# An antibody Fv against a bacterial nucleotidyl transferase domain

The starting design is an antibody Fv that sits on a largely helical face of its target, a bacterial polymerase nucleotidyl transferase domain-containing protein.

Target sequence: MKRIVLHNDTSHQLTKTTLINFLQSNKEYFKYKYGVIRIGLFGSFAKNKYTSTSDIDLIIMMENEKKNIHNYLAFKKELEHILKRKVDIGFEHTIKKSVKDEILKDIIYV

Starting Fv: VH: EVQLVESGGGLMRPGGSLKLSCAASGFTFSDYDMSWVRQTPEKRLEWVAYIQAILGLKYYADTEKGRFTISRDNAKNTLYLQLSSLKIEDTAMYYCVRGGEYDLFKLYWGQGTSVTVSS VL: DIKMTQSPSSMYASLGERVTFTCKASQDVYIAVSWFQQRPGKSPKTLIYRANFLDDGVPSRFSGSGSGQDYSLTISSLEYEDMGVYFCLQDLKFPYTFGGGTKLELK

Folding the sequences together gives this model.
């Protein structure tokens, strides 16, 4: 049985650790609901250079049957609602090769 | 303020047809997934149909989905449910339900419209 | 289809009492559970979404918990306005399905 980290109220003390725990504990939910099968954290949170207003940067993979604009936007909006932060989401297969090496340097897959 | 006002219910005989409407206001209708949920005389709640905001994909909960058609007119901020080949067991209060903005986790319920099917 | 089972079908409680409603899913629903209150003659109103988040304007005496297949809704101190029927819903997998409801009556 997978343990889910439940956050009542806002994430007033959102940290790299609490963000990773949240994403990890909700992986199966994100898969069944939105078709998200892999989540990589990068950017300021992955580098431990975030502030109280930093955006959350994610790279994802979605299963083909659920990969559509509706599920993408629904996933993004749920994350932004729960985490009270802007969430920028890209897809693994659309990352340009020249940027990919920089992203992979600090990426944390959950 | 968010409002969902259902209409078009009534008393019908088995085999009849009826079109329900839901007039929406107070939010950007085209951004929200919309649903019909019904409550039977036994007070059970049943999800009837669901239509996505962006892709317009339609989902029907029962084995009789060929009898019901959900649709929306974003220009008129209106959700519809076409009921065909009505059966006595379709007797219920039909609620228009707004999902969240591109998500489904915060539901807003209308006041309902009553459909009674009797011989 | 995922079945949501609520029991008992009704309960009696006194003002100020702590009241707990339960809902069991036929499979893991991964916190995709909402709770609704329906007062007599009214449409349902959302209380809790995603197992434990309060909807806007819901009093803090309401709380939700659970994971896996087992979920609960608690009223910490019952008030007169809390009488009605309480439903759970899973929205993990379509068709989305409700529990049968639990009616709460004043003792």

Residues are numbered sequentially along each chain. Heavy-chain CDR-H1 and CDR-H2 gather around target His70, while CDR-H3 lies along Lys77, Glu78 and His81. The light chain covers the target's N-terminal loop and the helix bearing Tyr29, Tyr32 and Lys33. Every structure, and every gain, loss or lack of effect, is estimated by computation rather than measured. Each design is compared with the parent, the best design so far.

## The His70 patch and the Lys33 salt bridge

Heavy-chain Y50N with Q52N gives a poorer predicted binder. In the parent, Gln52 hydrogen-bonds to and packs against target His70, which Tyr50 grazes. The shorter asparagines may not reach it, although the variant cannot be placed reliably.

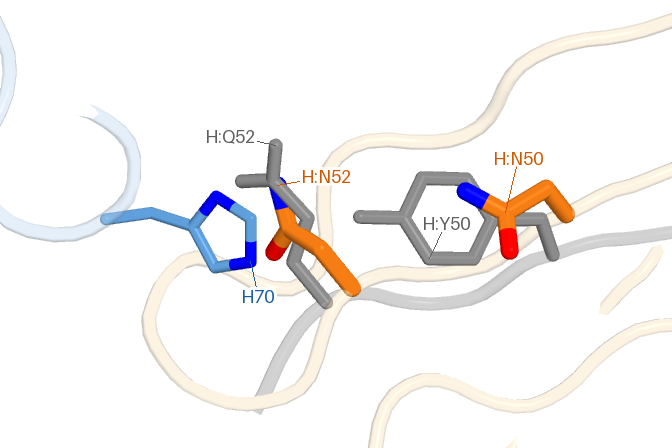
Heavy-chain Q52N and Y50N near target His70, with old side chains in gray, new ones in orange and target residues in blue. Each close-up shows one of several predicted models, with close polar atoms joined by dashes; the discussion ignores those that don't recur across predictions.

Light-chain N52K with D91I is disfavored by the calculation. Asn52 only brushes target Leu6 and His7, but Asp91 makes a salt bridge and a backbone hydrogen bond with target Lys33. Isoleucine cannot pair with that charge, a plausible cost, though the new pose is uncertain.

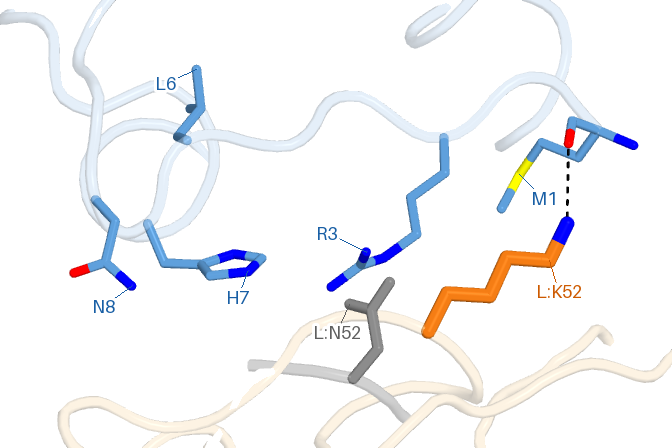
Light-chain N52K beside target Leu6, His7 and Asn8.

With heavy-chain L55N and light-chain D91S, predicted binding is weaker. Leu55, which rests on target Asn68, Ile69 and His70, becomes polar, and the acid facing target Lys33 is again removed. No dependable pose emerges, but the shared loss suggests that Asp91 matters.

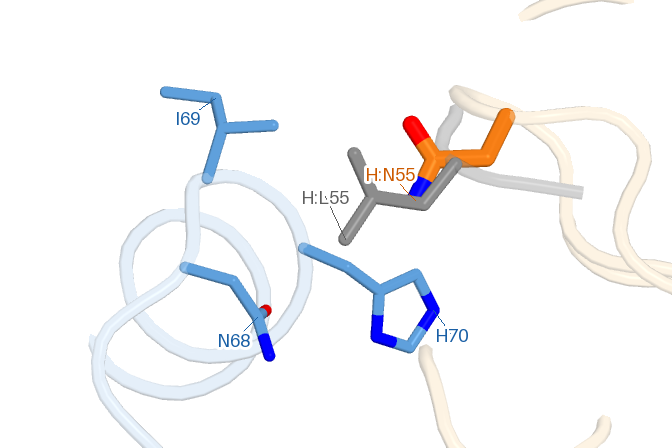
Heavy-chain L55N beside target Asn68, Ile69 and His70.

## CDR-H3 and the target's N-terminal loop

Heavy-chain E101W with F105T is predicted to diminish binding. A bulky indole replaces a glutamate at the edge of target Lys77, while a small threonine replaces the ring lying against target Glu78 and His81. Crowding or lost packing could be responsible; the pose is too uncertain to tell.

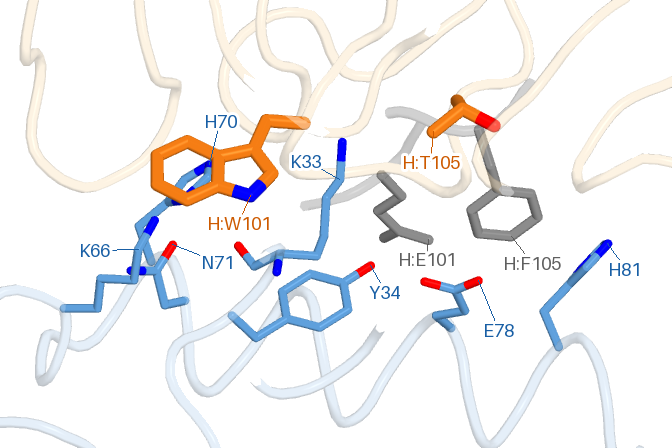
Heavy-chain E101W and F105T, laid onto the parent's pose, with target residues including Glu78 and His81.

Heavy-chain D103S with light-chain I31D is predicted to boost binding greatly, and this design becomes the parent. Ile31 lay against target Ile4 and Leu6, whereas Asp31 forms a salt bridge with target Arg3. Ser103 lightly touches target Tyr34 and Ala74, where Asp103 had no lasting contact. Heavy-chain Tyr50 gains a hydrogen bond to target His70, and light-chain Arg50 moves its hydrogen bond from target Tyr29 to Asn26. Either substitution could drive the gain.

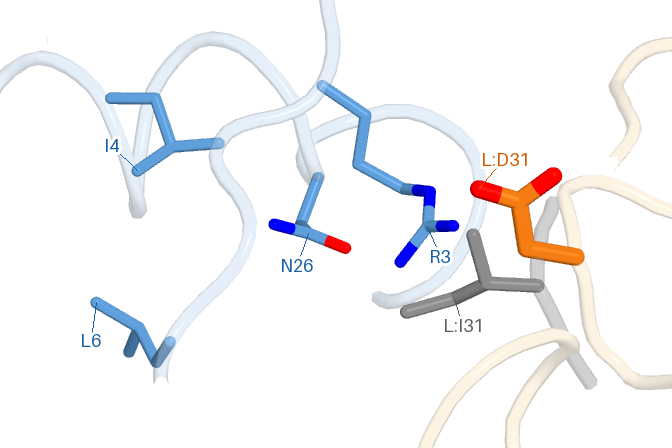
Light-chain I31D among target Arg3, Ile4, Leu6 and Asn26.

Heavy-chain Y50H with Y102F is predicted to be harmless but no improvement, so the parent stays. His50 loses the tyrosine's hydrogen bond to target His70. Phe102 keeps a backbone hydrogen bond to that histidine and packing against target Leu73 and Lys77, and adds Ala74. Neither hydroxyl appears essential, unless opposing effects cancel.

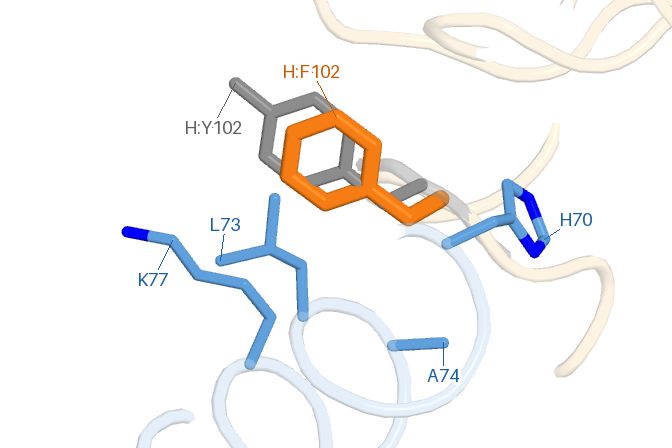
Heavy-chain Y102F against target His70, Leu73, Ala74 and Lys77.

Heavy-chain L55D with light-chain D31T is a better predicted binder, and both substitutions are carried forward. Asp55 gives up the leucine's packing and only skims target Ile69, which heavy-chain Ile54 now covers. Thr31 still rests on target Arg3, without a salt bridge. Light-chain Leu92 gains contact with target Lys33, while heavy-chain Tyr50 loses its bond to His70. These contacts do not readily explain the gain, but the Arg3 salt bridge seems dispensable.

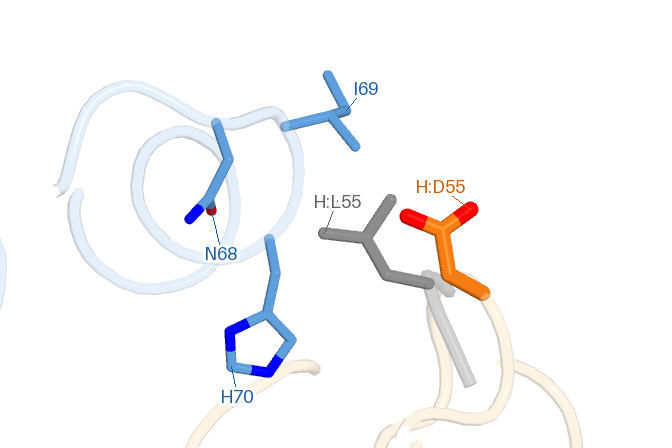
Heavy-chain L55D near target Asn68, Ile69 and His70.

Predicted binding is much weaker with heavy-chain E101D and light-chain T31I. The shorter Asp101 no longer lies against target Lys77, and Ile31 makes only glancing contact with target Arg3 and Asn26. Heavy-chain Ser103 also loses the hydrogen bond it makes to target Tyr34 in the parent. Reach at one position and polarity at the other may both count.

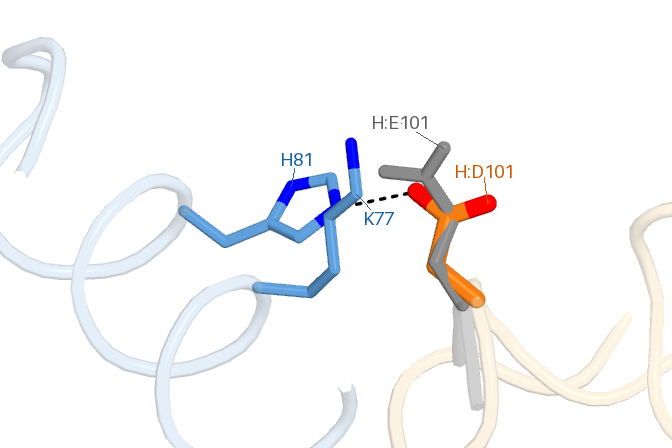
Heavy-chain E101D with target Lys77 and His81.

## Around His81 and the neighboring helices

Heavy-chain D33T with G100V is favored by the calculation and becomes the parent. Thr33 gives up the aspartate's hydrogen bond and packing with target His70, while Val100 supplies a side chain against target His81. Heavy-chain Glu101 now hydrogen-bonds to His81, and light-chain Tyr49 loses its contacts there. Closer engagement of His81 by CDR-H3 may outweigh the losses, though neither substitution is tested alone.

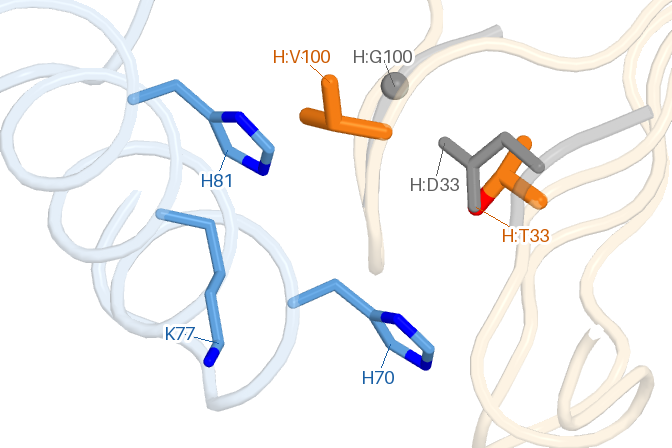
Heavy-chain D33T and G100V with target His70, Lys77 and His81.

Heavy-chain E101Y with light-chain Y49P is predicted to be very harmful. Tyr101 still meets target Lys77 but lacks the hydrogen bond to His81. Pro49 loses a faint contact with target Ile82 and may distort the framework leading into CDR-L2. Consistent with that, light-chain Phe53 leaves target Leu6, and Thr31 leaves Arg3.

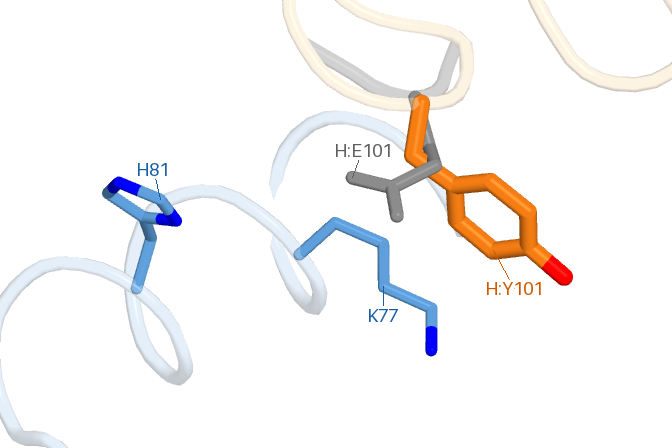
Heavy-chain E101Y beside target Lys77 and His81.

Heavy-chain Y102P with light-chain Y30W yields a much poorer predicted binder. Trp30 keeps the tyrosine's contacts with target Glu28, Tyr29 and Tyr32, and Pro102 adds target His70 and Lys77 to Leu73 and Ala74. However, heavy-chain Val100 and Glu101 release target His81, which reverts to heavy-chain Lys106 and light-chain Tyr49. Proline may reshape CDR-H3 at a cost that its extra contacts cannot repay.

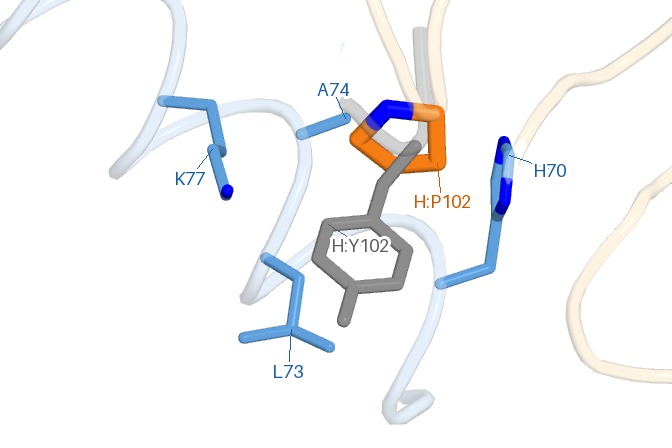
Heavy-chain Y102P against target His70, Leu73, Ala74 and Lys77.

Light-chain A32V with F53P is strongly disfavored by the calculation. Val32 touches target Tyr29 as alanine did, though neighboring Tyr30 loses target Tyr32. Phe53 spans target Leu6 and Ile82, whereas Pro53 merely grazes Asn8. Losing this hydrophobic bridge is a likely contributor.

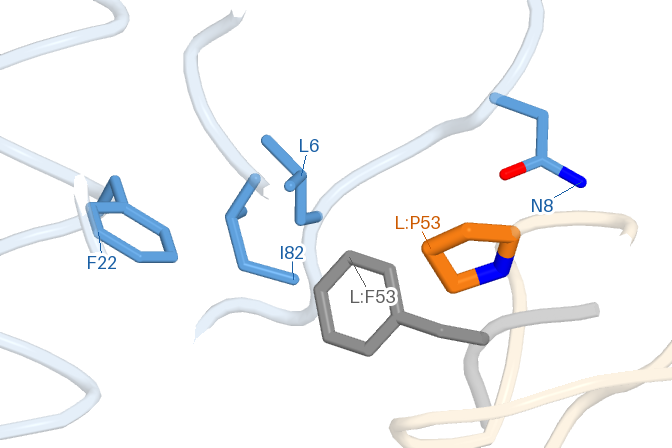
Light-chain F53P among target Leu6, Asn8, Phe22 and Ile82.

## The Tyr29, Tyr34 and Glu78 region

Heavy-chain E101R with light-chain R50Y is predicted to diminish binding sharply. In the parent, Arg50 hydrogen-bonds to target Asn26, lies against Tyr29 and forms a salt bridge with Glu78. Tyrosine lacks that charge, and Arg101 could be repelled by target Lys77. The variant's placement is unreliable, so both explanations are tentative.

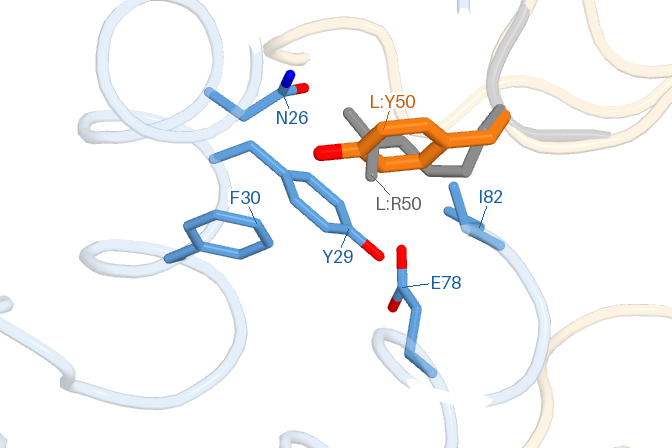
Light-chain R50Y, laid onto the parent's pose, with target Asn26, Tyr29 and Glu78.

Heavy-chain I54V with light-chain R50S is also a far poorer predicted binder. Valine trims the side chain covering target Ile69 and His70, and serine has neither the length nor the charge to pair with target Glu78. Again the model does not settle on a trustworthy pose.

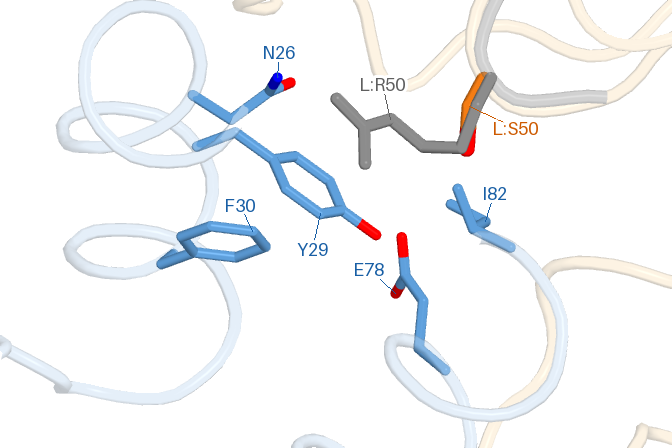
Light-chain R50S, laid onto the parent's pose, near target Asn26, Tyr29 and Glu78.

Heavy-chain S103A with light-chain T31I is predicted to be harmful. Ala103 stays against target Ala74 but cannot hydrogen-bond to Tyr34, and Ile31 leaves target Arg3, just brushing Asn26. Each substitution removes a hydroxyl, suggesting that a small polar residue suits one or both sites.

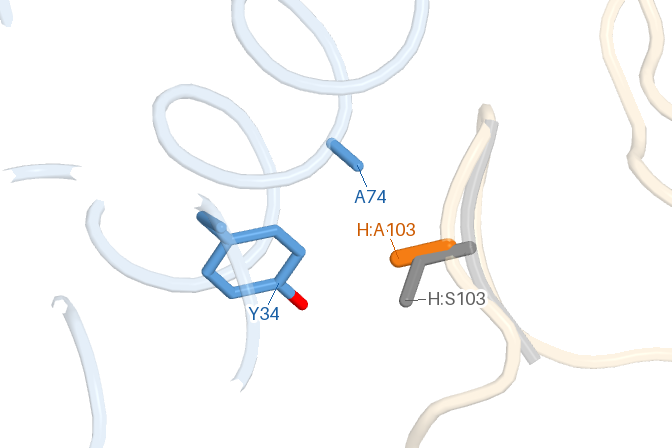
Heavy-chain S103A beside target Tyr34 and Ala74.

With heavy-chain E101M and light-chain R50K, predicted binding is far weaker. Met101 keeps contact with target Lys77 but loses the bond to His81. Lys50 retains target Asn26 and Tyr29 yet misses the Glu78 salt bridge. Positive charge alone may therefore be insufficient without arginine's longer, forked side chain.

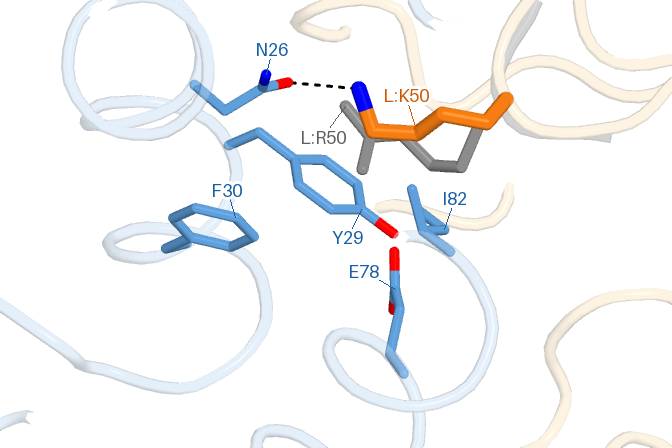
Light-chain R50K with target Asn26, Tyr29 and Glu78.

Light-chain R50Y with Y96F is heavily disfavored by the calculation, and its pose is doubtful. Tyr96 has only marginal contact with target Lys33 and loses just a hydroxyl. Removal of the arginine that pairs with target Glu78 thus seems the likelier cause.

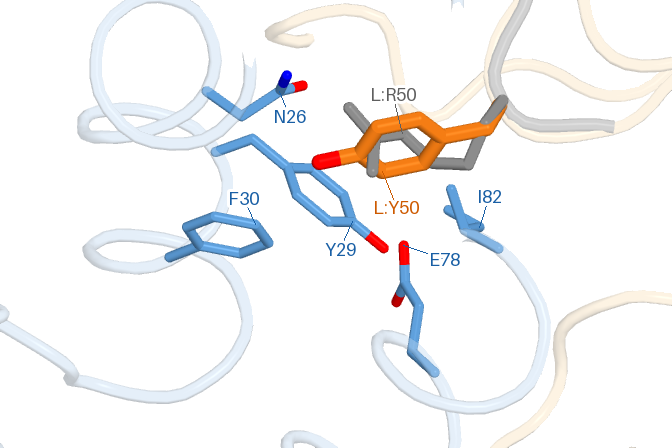
Light-chain R50Y, laid onto the parent's pose, among target Asn26, Tyr29, Phe30 and Glu78.

Heavy-chain Q52S with light-chain Y30M makes a poorer predicted binder. Ser52 scarcely reaches target His70, against which glutamine packs, and heavy-chain Ser103 loses contact with target Ala74. Met30 keeps the same target neighbors, Glu28, Tyr29 and Tyr32, but may fit them less well than a flat ring.

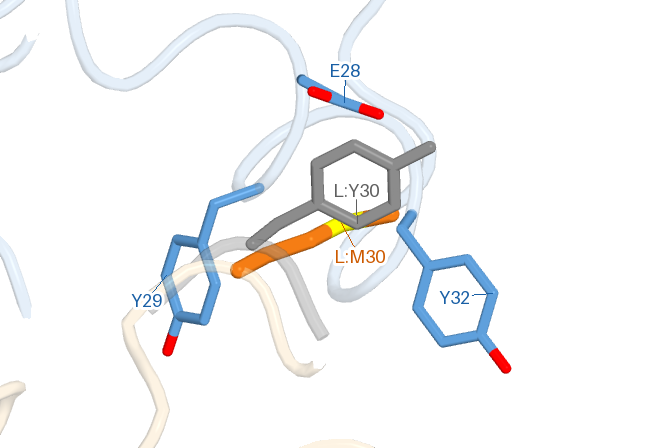
Light-chain Y30M against target Glu28, Tyr29 and Tyr32.

## What the target asks of a binder

The best design carries heavy-chain D33T, L55D, G100V and D103S with light-chain I31T. It is a far better predicted binder than the starting Fv, and its interface is modelled with confidence.

Final Fv: VH: EVQLVESGGGLMRPGGSLKLSCAASGFTFSDYTMSWVRQTPEKRLEWVAYIQAIDGLKYYADTEKGRFTISRDNAKNTLYLQLSSLKIEDTAMYYCVRGVEYSLFKLYWGQGTSVTVSS VL: DIKMTQSPSSMYASLGERVTFTCKASQDVYTAVSWFQQRPGKSPKTLIYRANFLDDGVPSRFSGSGSGQDYSLTISSLEYEDMGVYFCLQDLKFPYTFGGGTKLELK

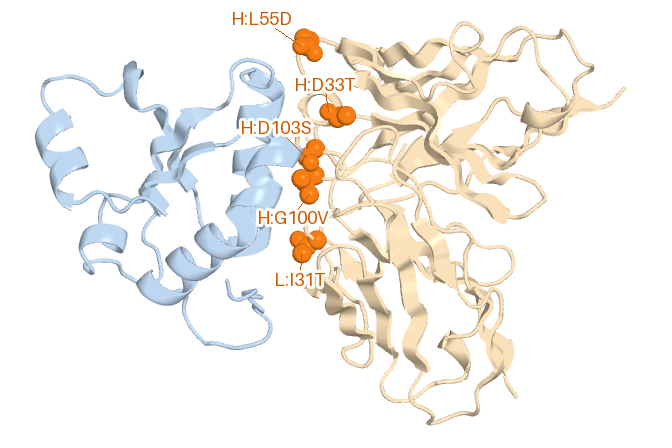
The whole final complex, with the target in pale blue, the binder in pale orange and side chains that differ from the start as orange spheres.

Because substitutions come in pairs, preferences at single positions remain inferences. On the light chain, the predictions favor Arg50 opposite target Glu78 and Asp91 opposite target Lys33. They also favor Tyr30 against the target's Tyr29 and Tyr32, Phe53 across target Leu6 and Ile82, and a small polar residue at position 31 beside target Arg3.

On the heavy chain, they favor Val100 and the full length of Glu101 at target His81, an aromatic ring at position 102 over target Leu73 and Ala74, Ser103 bonded to target Tyr34, and Phe105 against target Glu78 and Ile82. Target His70 is held by Gln52, Ile54 and Asp55, the last of which hydrogen-bonds to it in the final model.

The predictions argue against replacing light-chain Arg50 or heavy-chain Glu101, even with a residue of like charge. They likewise disfavor removing the acid at light-chain 91, restoring isoleucine at light-chain 31, shortening heavy-chain Gln52, and placing proline in CDR-H3 or around CDR-L2.